An isoleucine, set in a short helical turn and flanked by both helices of the binder, was the landmark of this site. The target was a cysteine hydrolase family protein from Pseudomonadota, and the design was a 64-residue minibinder. Nothing here was measured; the structures and outcomes were all computed.

Target sequence: MSKALLVVDMQAGLFLTPPEPWRAGQVLERINRLADRARSAGVPVIYVQHDGEPGSELEPGCIGWQLHPGLERTGNDWVVRKTACDAFFETELKATLEKLYVTDLVVTGYATEFCVDTSIRRAASEGFNVILASDAHTTRDRPHQRAEAIVAHHNWVWGEFIQPRNPMRLQQAEEIHF

Starting binder: DDDDDDEEEYKELIEPMRVALKIEKETRRSGNKELDKLAVKYFEALQDAIEEVRERMARRRRRR

The two are predicted to dock like this:
Amino acid sequence: MSKALLVVDMQAGLFLTPPEPWRAGQVLERINRLADRARSAGVPVIYVQHDGEPGSELEPGCIGWQLHPGLERTGNDWVVRKTACDAFFETELKATLEKLYVTDLVVTGYATEFCVDTSIRRAASEGFNVILASDAHTTRDRPHQRAEAIVAHHNWVWGEFIQPRNPMRLQQAEEIHF
Amino acid sequence: DDDDDDEEEYKELIEPMRVALKIEKETRRSGNKELDKLAVKYFEALQDAIEEVRERMARRRRRR
Repeated sequence: MSKALLVVDMQAGLFLTPPEPWRAGQVLERINRLADRARSAGVPVIYVQHDGEPGSELEPGCIGWQLHPGLERTGNDWVVRKTACDAFFETELKATLEKLYVTDLVVTGYATEFCVDTSIRRAASEGFNVILASDAHTTRDRPHQRAEAIVAHHNWVWGEFIQPRNPMRLQQAEEIHF
Repeated sequence: DDDDDDEEEYKELIEPMRVALKIEKETRRSGNKELDKLAVKYFEALQDAIEEVRERMARRRRRR
């Protein structure tokens, strides 16, 4: 087995606090379809859950911290907790992937220009083959740019990303096979 | 159809979850621990209901 599905920070506080992320419902459904296909092929599904600071919306134990209630999860799925944008930073993610003999990561989630971008660049430098589900990550409007443009720009950047031995690949969610 | 009914039920359950989230944020700020616990319990009950709806939707997709 060589693939895993990584679902980054799909949490209630990030998705249910208005205004919602760009195409939030569509991204959620694409992630659920990917997860179902992964499980049907015996491929691990790993949810990354961000632990926010005390008092913040993502503080452990509060409603906002909970994984998105619309995610179709199973008891056999993995959950990895993190405190930085980088999902590998001081987490069990690398060890879990190595234990499962994972070489290829299909990456989805929130937010495109923060935790998704940071984690895939880290994964590429760690030697993983990164596959971006190009329509299964999202963000919000930011001070200088609209969410749709941020998503499009980052997909373009990742497709051009210089990683000699393990270049990043982009695929639409429905075209990803496990 | 059944897909439309399940999607509508999901949407109907999501809005109360947004309310629970808002209430919890306000009660944490005010320090009302009892009301905060009630908001969390309410969210958890909604979560269980949503899981049931999502399971029905998943079963229907497998039959297609």

That isoleucine was target Ile63, and binder Leu21, Glu24 and Phe43 rested against it. Binder Met17 and Ile50 covered target Pro69, while lysine and arginine side chains reached toward acidic residues around the site. Each trial made substitutions in the running best, initially this starting binder, and they were carried forward only if the prediction improved.

Trial 1 changed lysine 25 to proline and alanine 39 to lysine. Binder Lys25, in the first helix, had lain against target Glu57 in a salt bridge, while Ala39, in the second, had grazed target Ile63. The modelled interaction got much weaker. No reliable bound arrangement emerged. Proline cannot donate a helical backbone hydrogen bond, so it may have distorted the helix as well as removing the charge pair, although the new lysine could also have contributed.

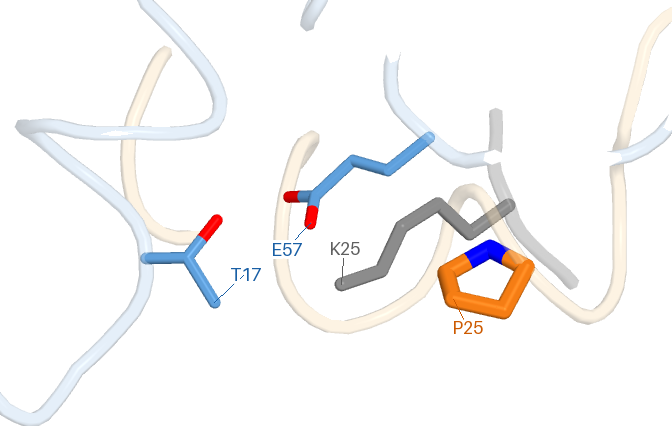
Lysine 25 to proline, with the old side chain in gray, the new one in orange, and target Thr17 and Glu57 in blue. Throughout, dashed lines are the polar contacts of just the one model drawn; the description keeps to bonds found in a majority of the models.

Trial 2 combined glutamate 24 to glutamine with isoleucine 50 to leucine. Binder Glu24, in the first helix, had touched target Cys62 and Ile63 and hydrogen bonded to the latter's backbone; Ile50, in the second, had met target Pro69. The pair was predicted to impair binding. Both replacements kept those contacts. Elsewhere, binder Val40 and Phe43 gained packing, but binder Arg54 lost its salt bridge to target Glu29 and its proximity to target Arg33. These mixed shifts offered no clear explanation.

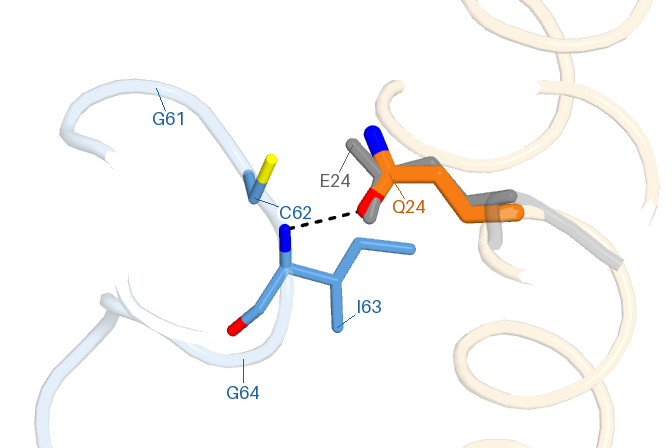
Glutamate 24 to glutamine, beside target Cys62 and Ile63.

Trial 3 again changed glutamate 24 to glutamine beside target Cys62 and Ile63, now with alanine 58 to valine. That alanine, late in the second helix, had only brushed target Glu72. This combination was predicted to be helpful and became the running best. Binder Gln24 preserved the backbone hydrogen bond, Val58 settled against target Glu72, and binder Arg62 gained a salt bridge to target Asp36. Since the glutamine was common to this trial and the previous one, the difference probably lay in valine's extra bulk, in keeping Ile50, or both.

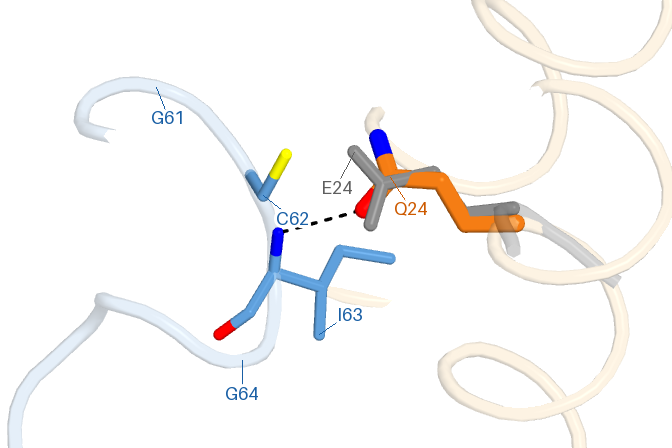
Glutamate 24 to glutamine, with the target stretch from Gly61 to Gly64.

Trial 4 changed glutamine 24 to methionine, arginine 28 to glutamate and arginine 54 to leucine. Binder Gln24 had held the backbone of target Ile63. One turn along, Arg28 had paired with target Glu59, touched target Cys62 and hydrogen bonded to the target backbone at Gly55 and Ser56. In the second helix, Arg54 had bridged target Glu29 and Glu72. Predicted binding was severely impaired, and the binder could not be placed with confidence. Methionine lacks glutamine's hydrogen bonding amide, and a glutamate facing target Glu59 would probably be repelled, but neither effect was isolated.

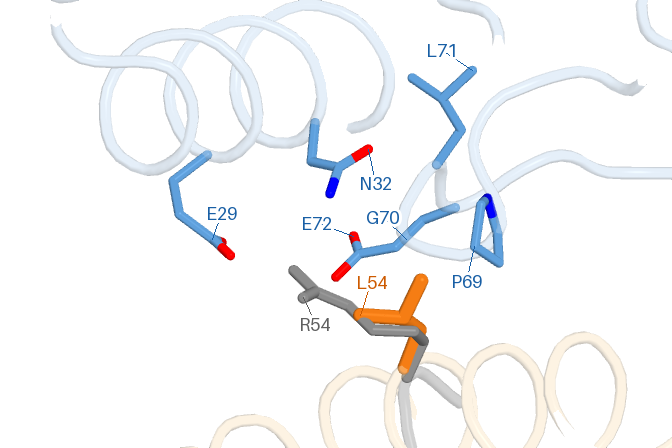
Arginine 54 to leucine near target Glu29, Gly70 and Glu72, with the variant laid onto the earlier design's pose.

In trial 5, the substitutions were aspartate 2 to glutamine and valine 19 to glycine, both at first-helix positions without lasting target contact. They were predicted to be harmless but brought no gain. Neither new residue engaged the target, and glycine's tendency to loosen helices had no evident cost here.

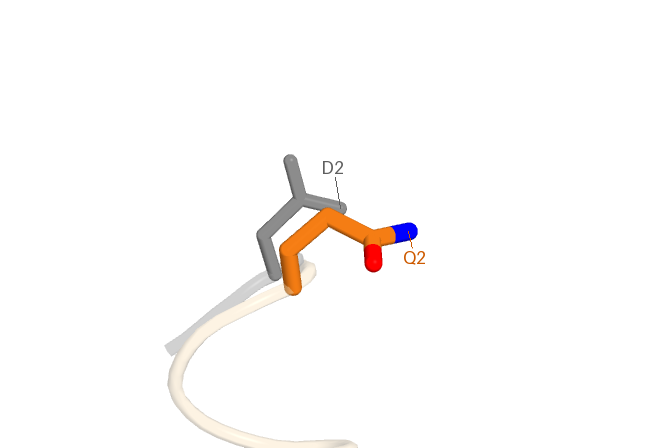
Aspartate 2 to glutamine, with no target residue near enough to draw.

Trial 6 changed arginine 18 to phenylalanine and arginine 62 to tyrosine. Binder Arg18, in the first helix, had leaned on target Leu16, hydrogen bonded to its backbone and paired with target Glu20. Near the binder's C-terminus, Arg62 had paired with target Asp36. The result was a far weaker modelled interaction, with no dependable pose. Aromatic rings supply bulk without positive charge, so losing either salt bridge, or both, was a plausible cause.

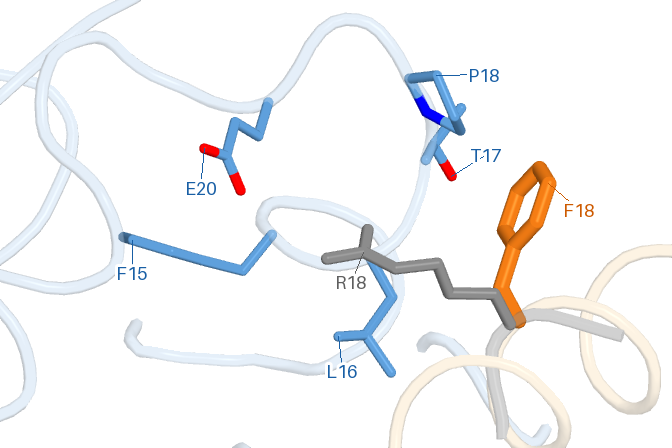
Arginine 18 to phenylalanine, near target Leu16 and Glu20.

Trial 7 altered the second helix: alanine 39 to valine, arginine 54 to glutamine and valine 58 to lysine. Ala39 had skimmed target Ile63, Arg54 had paired with target Glu29 and Glu72, and Val58 had pressed against target Glu72. Together they were predicted to be harmful. Binder Val39 added little, while Gln54 touched target Glu72 and hydrogen bonded to the backbone of target Gly70. Lys58 scarcely reached target Glu72 despite their opposite charges. Binder Lys25 regained its salt bridge, but Arg62 lost its own, suggesting a looser fit at the end of the second helix.

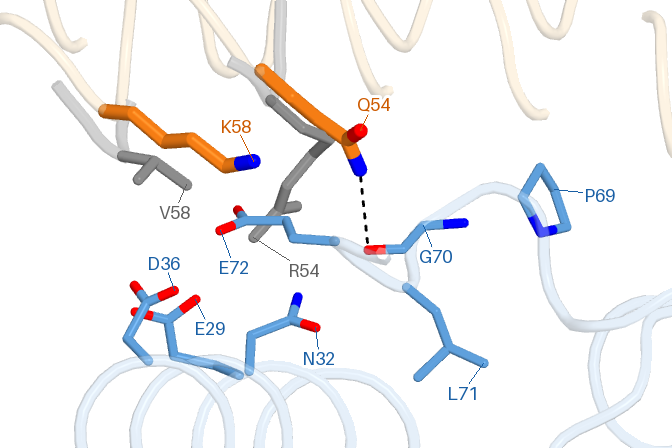
Arginine 54 to glutamine and valine 58 to lysine, near target Glu29, Asp36, Gly70 and Glu72.

Trial 8, in the same helix, changed phenylalanine 43 to tyrosine, aspartate 48 to valine and arginine 54 to leucine. Phe43 had covered target Ile63 and Gln66, Asp48 had no regular partner, and Arg54 had bridged target Glu29 and Glu72. The modelled interaction got stronger, and all three substitutions entered the running best. Tyr43 kept the ring's contacts, Val48 stayed off the target, and Leu54 lay against target Gly70 and Glu72. Binder Ile14 also met target Pro69, and binder Lys25 paired with target Glu57. The salt bridges at position 54 were evidently dispensable. Leucine may have fitted the loop better, though it could not be credited alone, and its presence here pointed to the other substitutions as the trouble in trial 4.

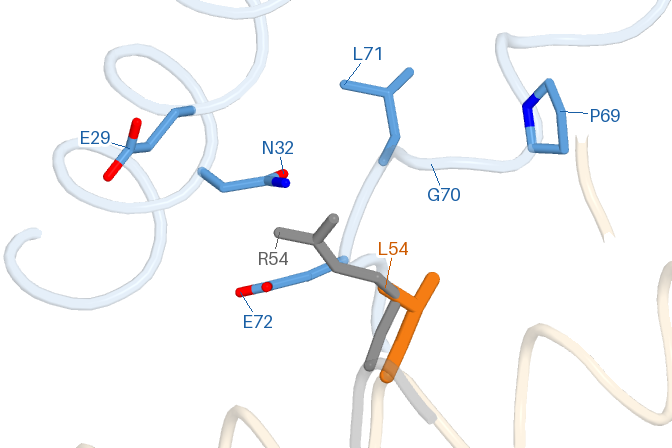
Arginine 54 to leucine, beside the target loop from Pro69 to Glu72.

Trial 9 paired arginine 18 to asparagine with valine 58 to threonine. Binder Arg18 had engaged target Leu16 and Glu20, and Val58 had rested on target Glu72. This was predicted to be very harmful, leaving no trustworthy model of the complex. Asparagine lacks arginine's reach and charge, while threonine resembles valine in shape but is more polar. Together with trial 6, this suggested that Arg18 mattered, although neither trial changed it alone.

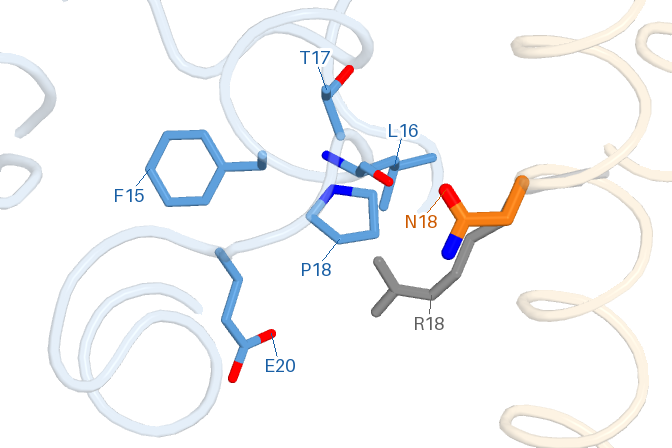
Arginine 18 to asparagine, near target Leu16 and Glu20.

Trial 10 changed threonine 27 to alanine in the first helix and glutamate 44 to asparagine in the second. Neither original residue had touched the target consistently. The pair was predicted to improve binding and gave a new running best. Binder Asn44 hydrogen bonded to target Gln66, and binder Val40 closed onto target Ile63. The amide's new bond was a reasonable explanation, though Ala27, still away from the target, might have helped by favoring a helix.

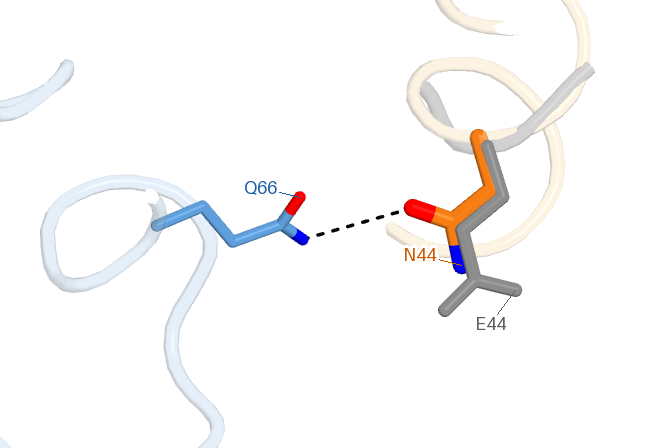
Glutamate 44 to asparagine, with target Gln66.

Trial 11 changed arginine 29 to lysine and isoleucine 50 to leucine. Binder Arg29 had stood clear of the interface, and Ile50 by now only grazed target Pro69. Predicted binding was essentially unchanged. Lys29 found no partner, and Leu50 sat more fully on the proline without evident benefit. Leucine was therefore tolerated in this background, a caution against blaming it alone for trial 2.

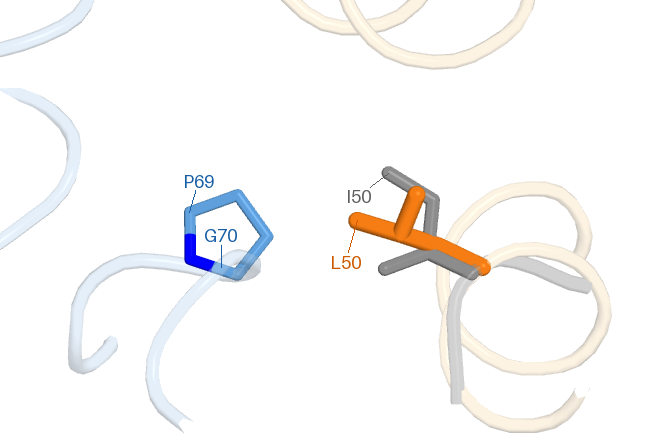
Isoleucine 50 to leucine, beside target Pro69 and Gly70.

Trial 12 made two first-helix substitutions, tyrosine 10 to arginine and proline 16 to methionine. Binder Tyr10 had lain over target Gly70, whereas Pro16 had made no persistent contact. The modelled interaction got weaker. Arg10 merely brushed target Leu28, Asn32 and Gly70, and Met16 remained unengaged. Binder Arg18 gained a hydrogen bond to the backbone of target Leu16, but binder Val40 lost its packing on target Ile63. Glycine leaves the backbone accessible to a flat ring, which a flexible arginine probably replaced poorly.

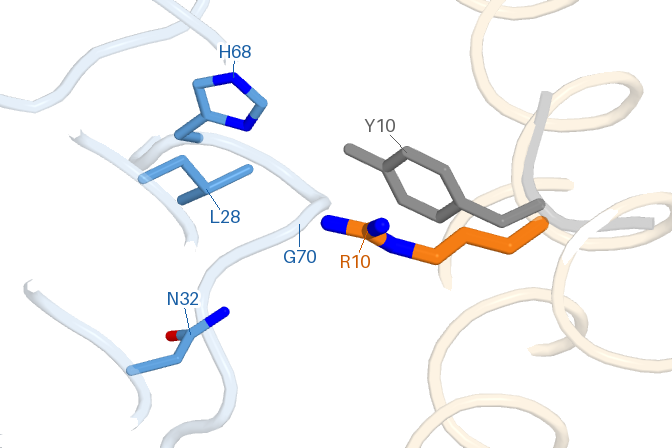
Tyrosine 10 to arginine, near target Leu28, Asn32 and Gly70.

Trial 13 changed lysine 22 to glutamine and leucine 38 to alanine, one in each helix and neither in sustained contact with the target. The prediction was neutral. Both replacements also stayed out of the interface, which probably explained the tolerance.

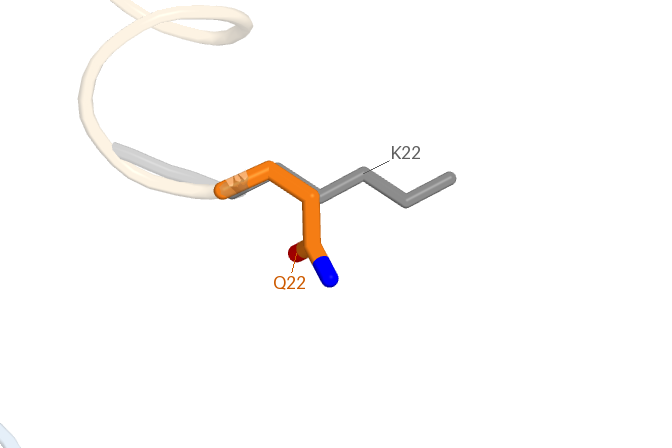
Lysine 22 to glutamine, with no target residue within drawing range.

Trial 14 changed tyrosine 43 to proline and arginine 61 to glutamine. Binder Tyr43 had covered target Ile63 and Gln66. Farther along the second helix, Arg61 had paired with target Asp36 and Glu72 while lying against the like-charged target Arg33. Binding was predicted to be greatly impaired, and no convincing pose was found. Proline removed the ring and may have bent the helix, while glutamine gave up the charge needed for salt bridges. Either could have outweighed any relief of repulsion.

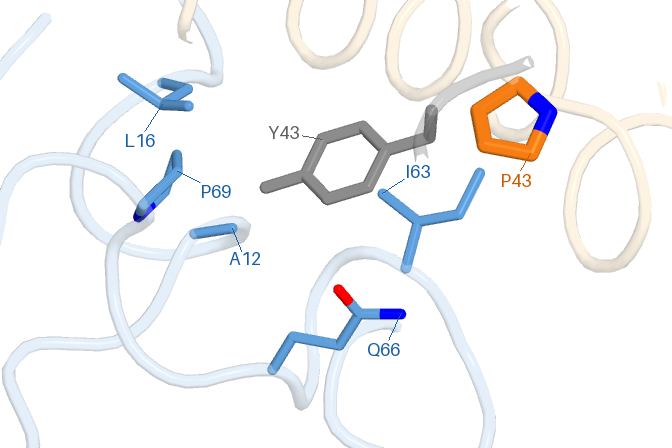
Tyrosine 43 to proline, near target Ile63, Gln66 and Pro69.

Trial 15 combined aspartate 2 to glutamine with tyrosine 10 to arginine. Binder Asp2 had been free of the target, and Tyr10 had rested on target Gly70. The substitutions were predicted to be harmful. Gln2 stayed free, while Arg10 made only glancing contact with target Leu28 and Gly70. Because Gln2 had been tolerated in trial 5 and Arg10 also featured in trial 12, loss of the tyrosine was the likeliest cause.

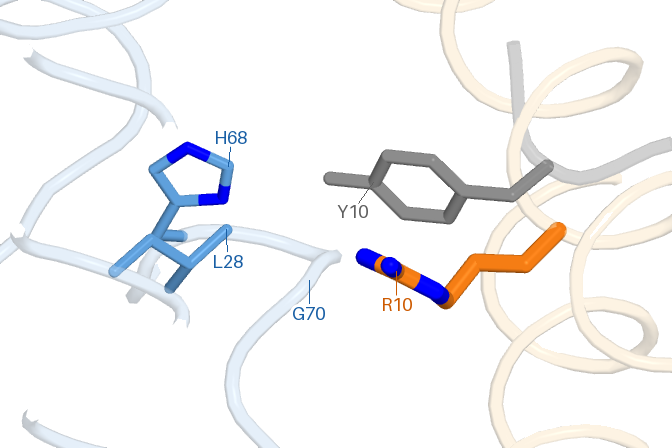
Tyrosine 10 to arginine, with target Leu28, His68 and Gly70.

Trial 16 changed valine 40 to leucine, arginine 59 to alanine and arginine 60 to alanine, all in the second helix. Val40 had nestled against target Ile63; the arginines had no stable partners. The modelled interaction held about level. Leu40 lightly touched target Gly61, Ile63 and Gln66, the alanines stayed clear, and binder Arg28 lost its packing on target Cys62. Positive charges outside the interface apparently contributed little.

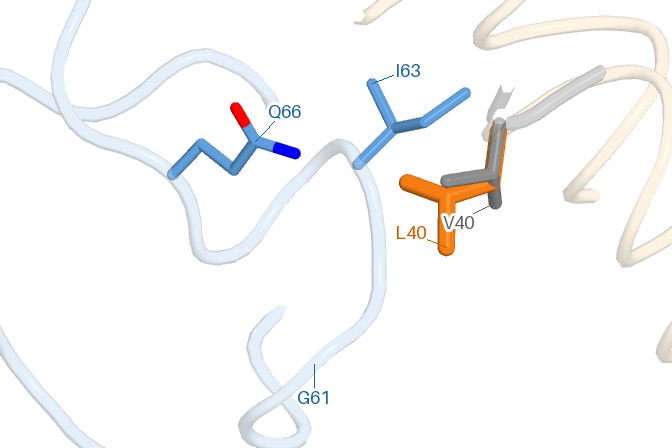
Valine 40 to leucine, near target Gly61, Ile63 and Gln66.

Trial 17 changed isoleucine 14 to threonine, alanine 39 to methionine and valine 40 to alanine. Binder Ile14 had sat on target Pro69 and Val40 on target Ile63, which Ala39 only skimmed. This set was predicted to impair binding. Thr14 lost touch with the target, Met39 and Ala40 hardly reached target Ile63, and binder Arg18 lost its salt bridge to target Glu20. Shrinking the hydrophobic side chains probably cost packing that methionine did not restore.

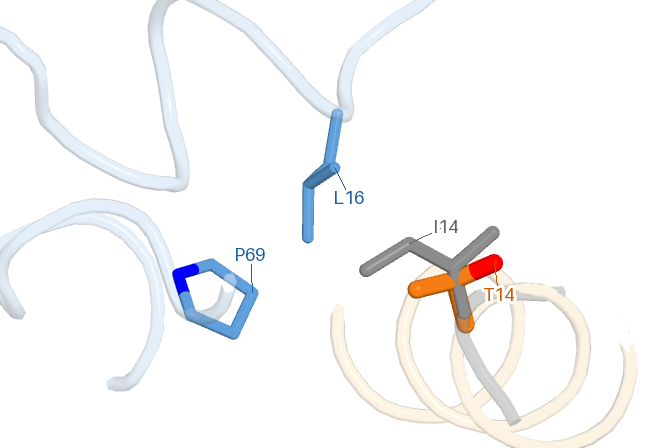
Isoleucine 14 to threonine, near target Leu16 and Pro69.

Trial 18 changed alanine 20 to leucine and alanine 45 to glutamate. Binder Ala20, in the first helix, had brushed target Ile63, while Ala45, in the second, had stayed clear. There was no appreciable change in predicted binding. Leu20 still only grazed the isoleucine and Glu45 found no partner, so the added bulk apparently filled no useful space.

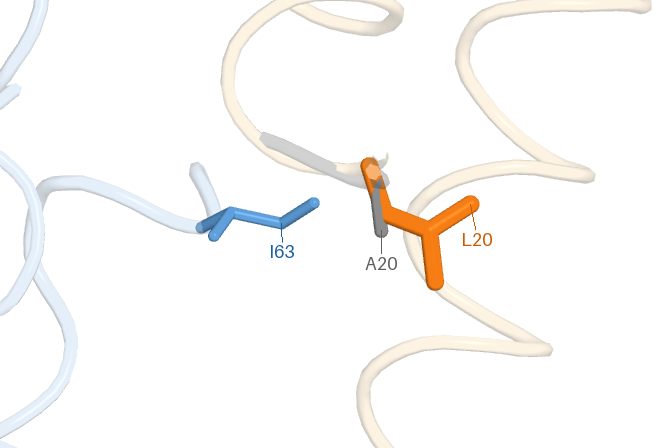
Alanine 20 to leucine, beside target Ile63.

The best design overall came from trial 10 and carried the substitutions of trials 3, 8 and 10: Gln24, Ala27, Tyr43, Asn44, Val48, Leu54 and Val58. Its interface was modelled with confidence, and its predicted binding was far better than that of the start.

Final binder: DDDDDDEEEYKELIEPMRVALKIQKEARRSGNKELDKLAVKYYNALQVAIEEVLERMVRRRRRR

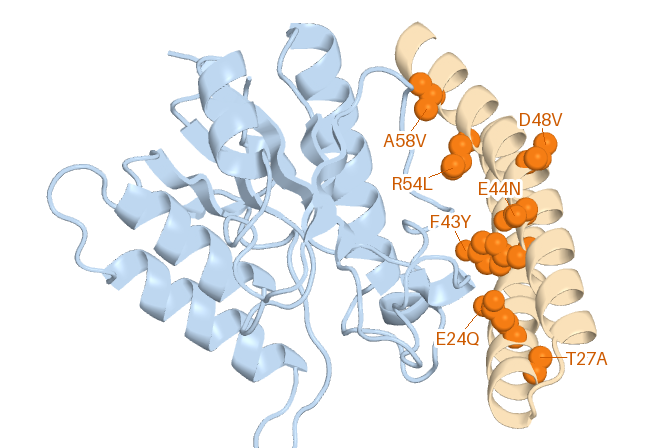
The whole final complex, with the target in pale blue, the binder in pale orange and side chains that differ from the start as orange spheres.

For this target, the predictions favored hydrophobic cover over Ile63 and the loop from Pro69 to Glu72. Binder Leu21, Val40 and an aromatic ring at 43 surrounded the isoleucine, while Tyr10, Ile14, Met17, Leu54 and Val58 lined the loop. Amides at binder positions 24 and 44 supplied hydrogen bonds to the backbone of target Ile63 and to target Gln66. Around that core, the favored designs kept positive side chains facing target acids: Arg18 toward Glu20, Lys25 toward Glu57, Arg28 toward Glu59, and Arg61 and Arg62 toward Asp36. Position 54 was the exception, where leucine served well.

Since the substitutions came in groups, individual preferences remained inferences. With that limit, the predictions argued against prolines at binder positions 25 and 43, removing or reversing the charges at 18, 28, 61 and 62, arginine at 10, polar residues at 58, and shrinking 14 and 40 together. Substitutions that left a side chain outside the interface usually made little predicted difference.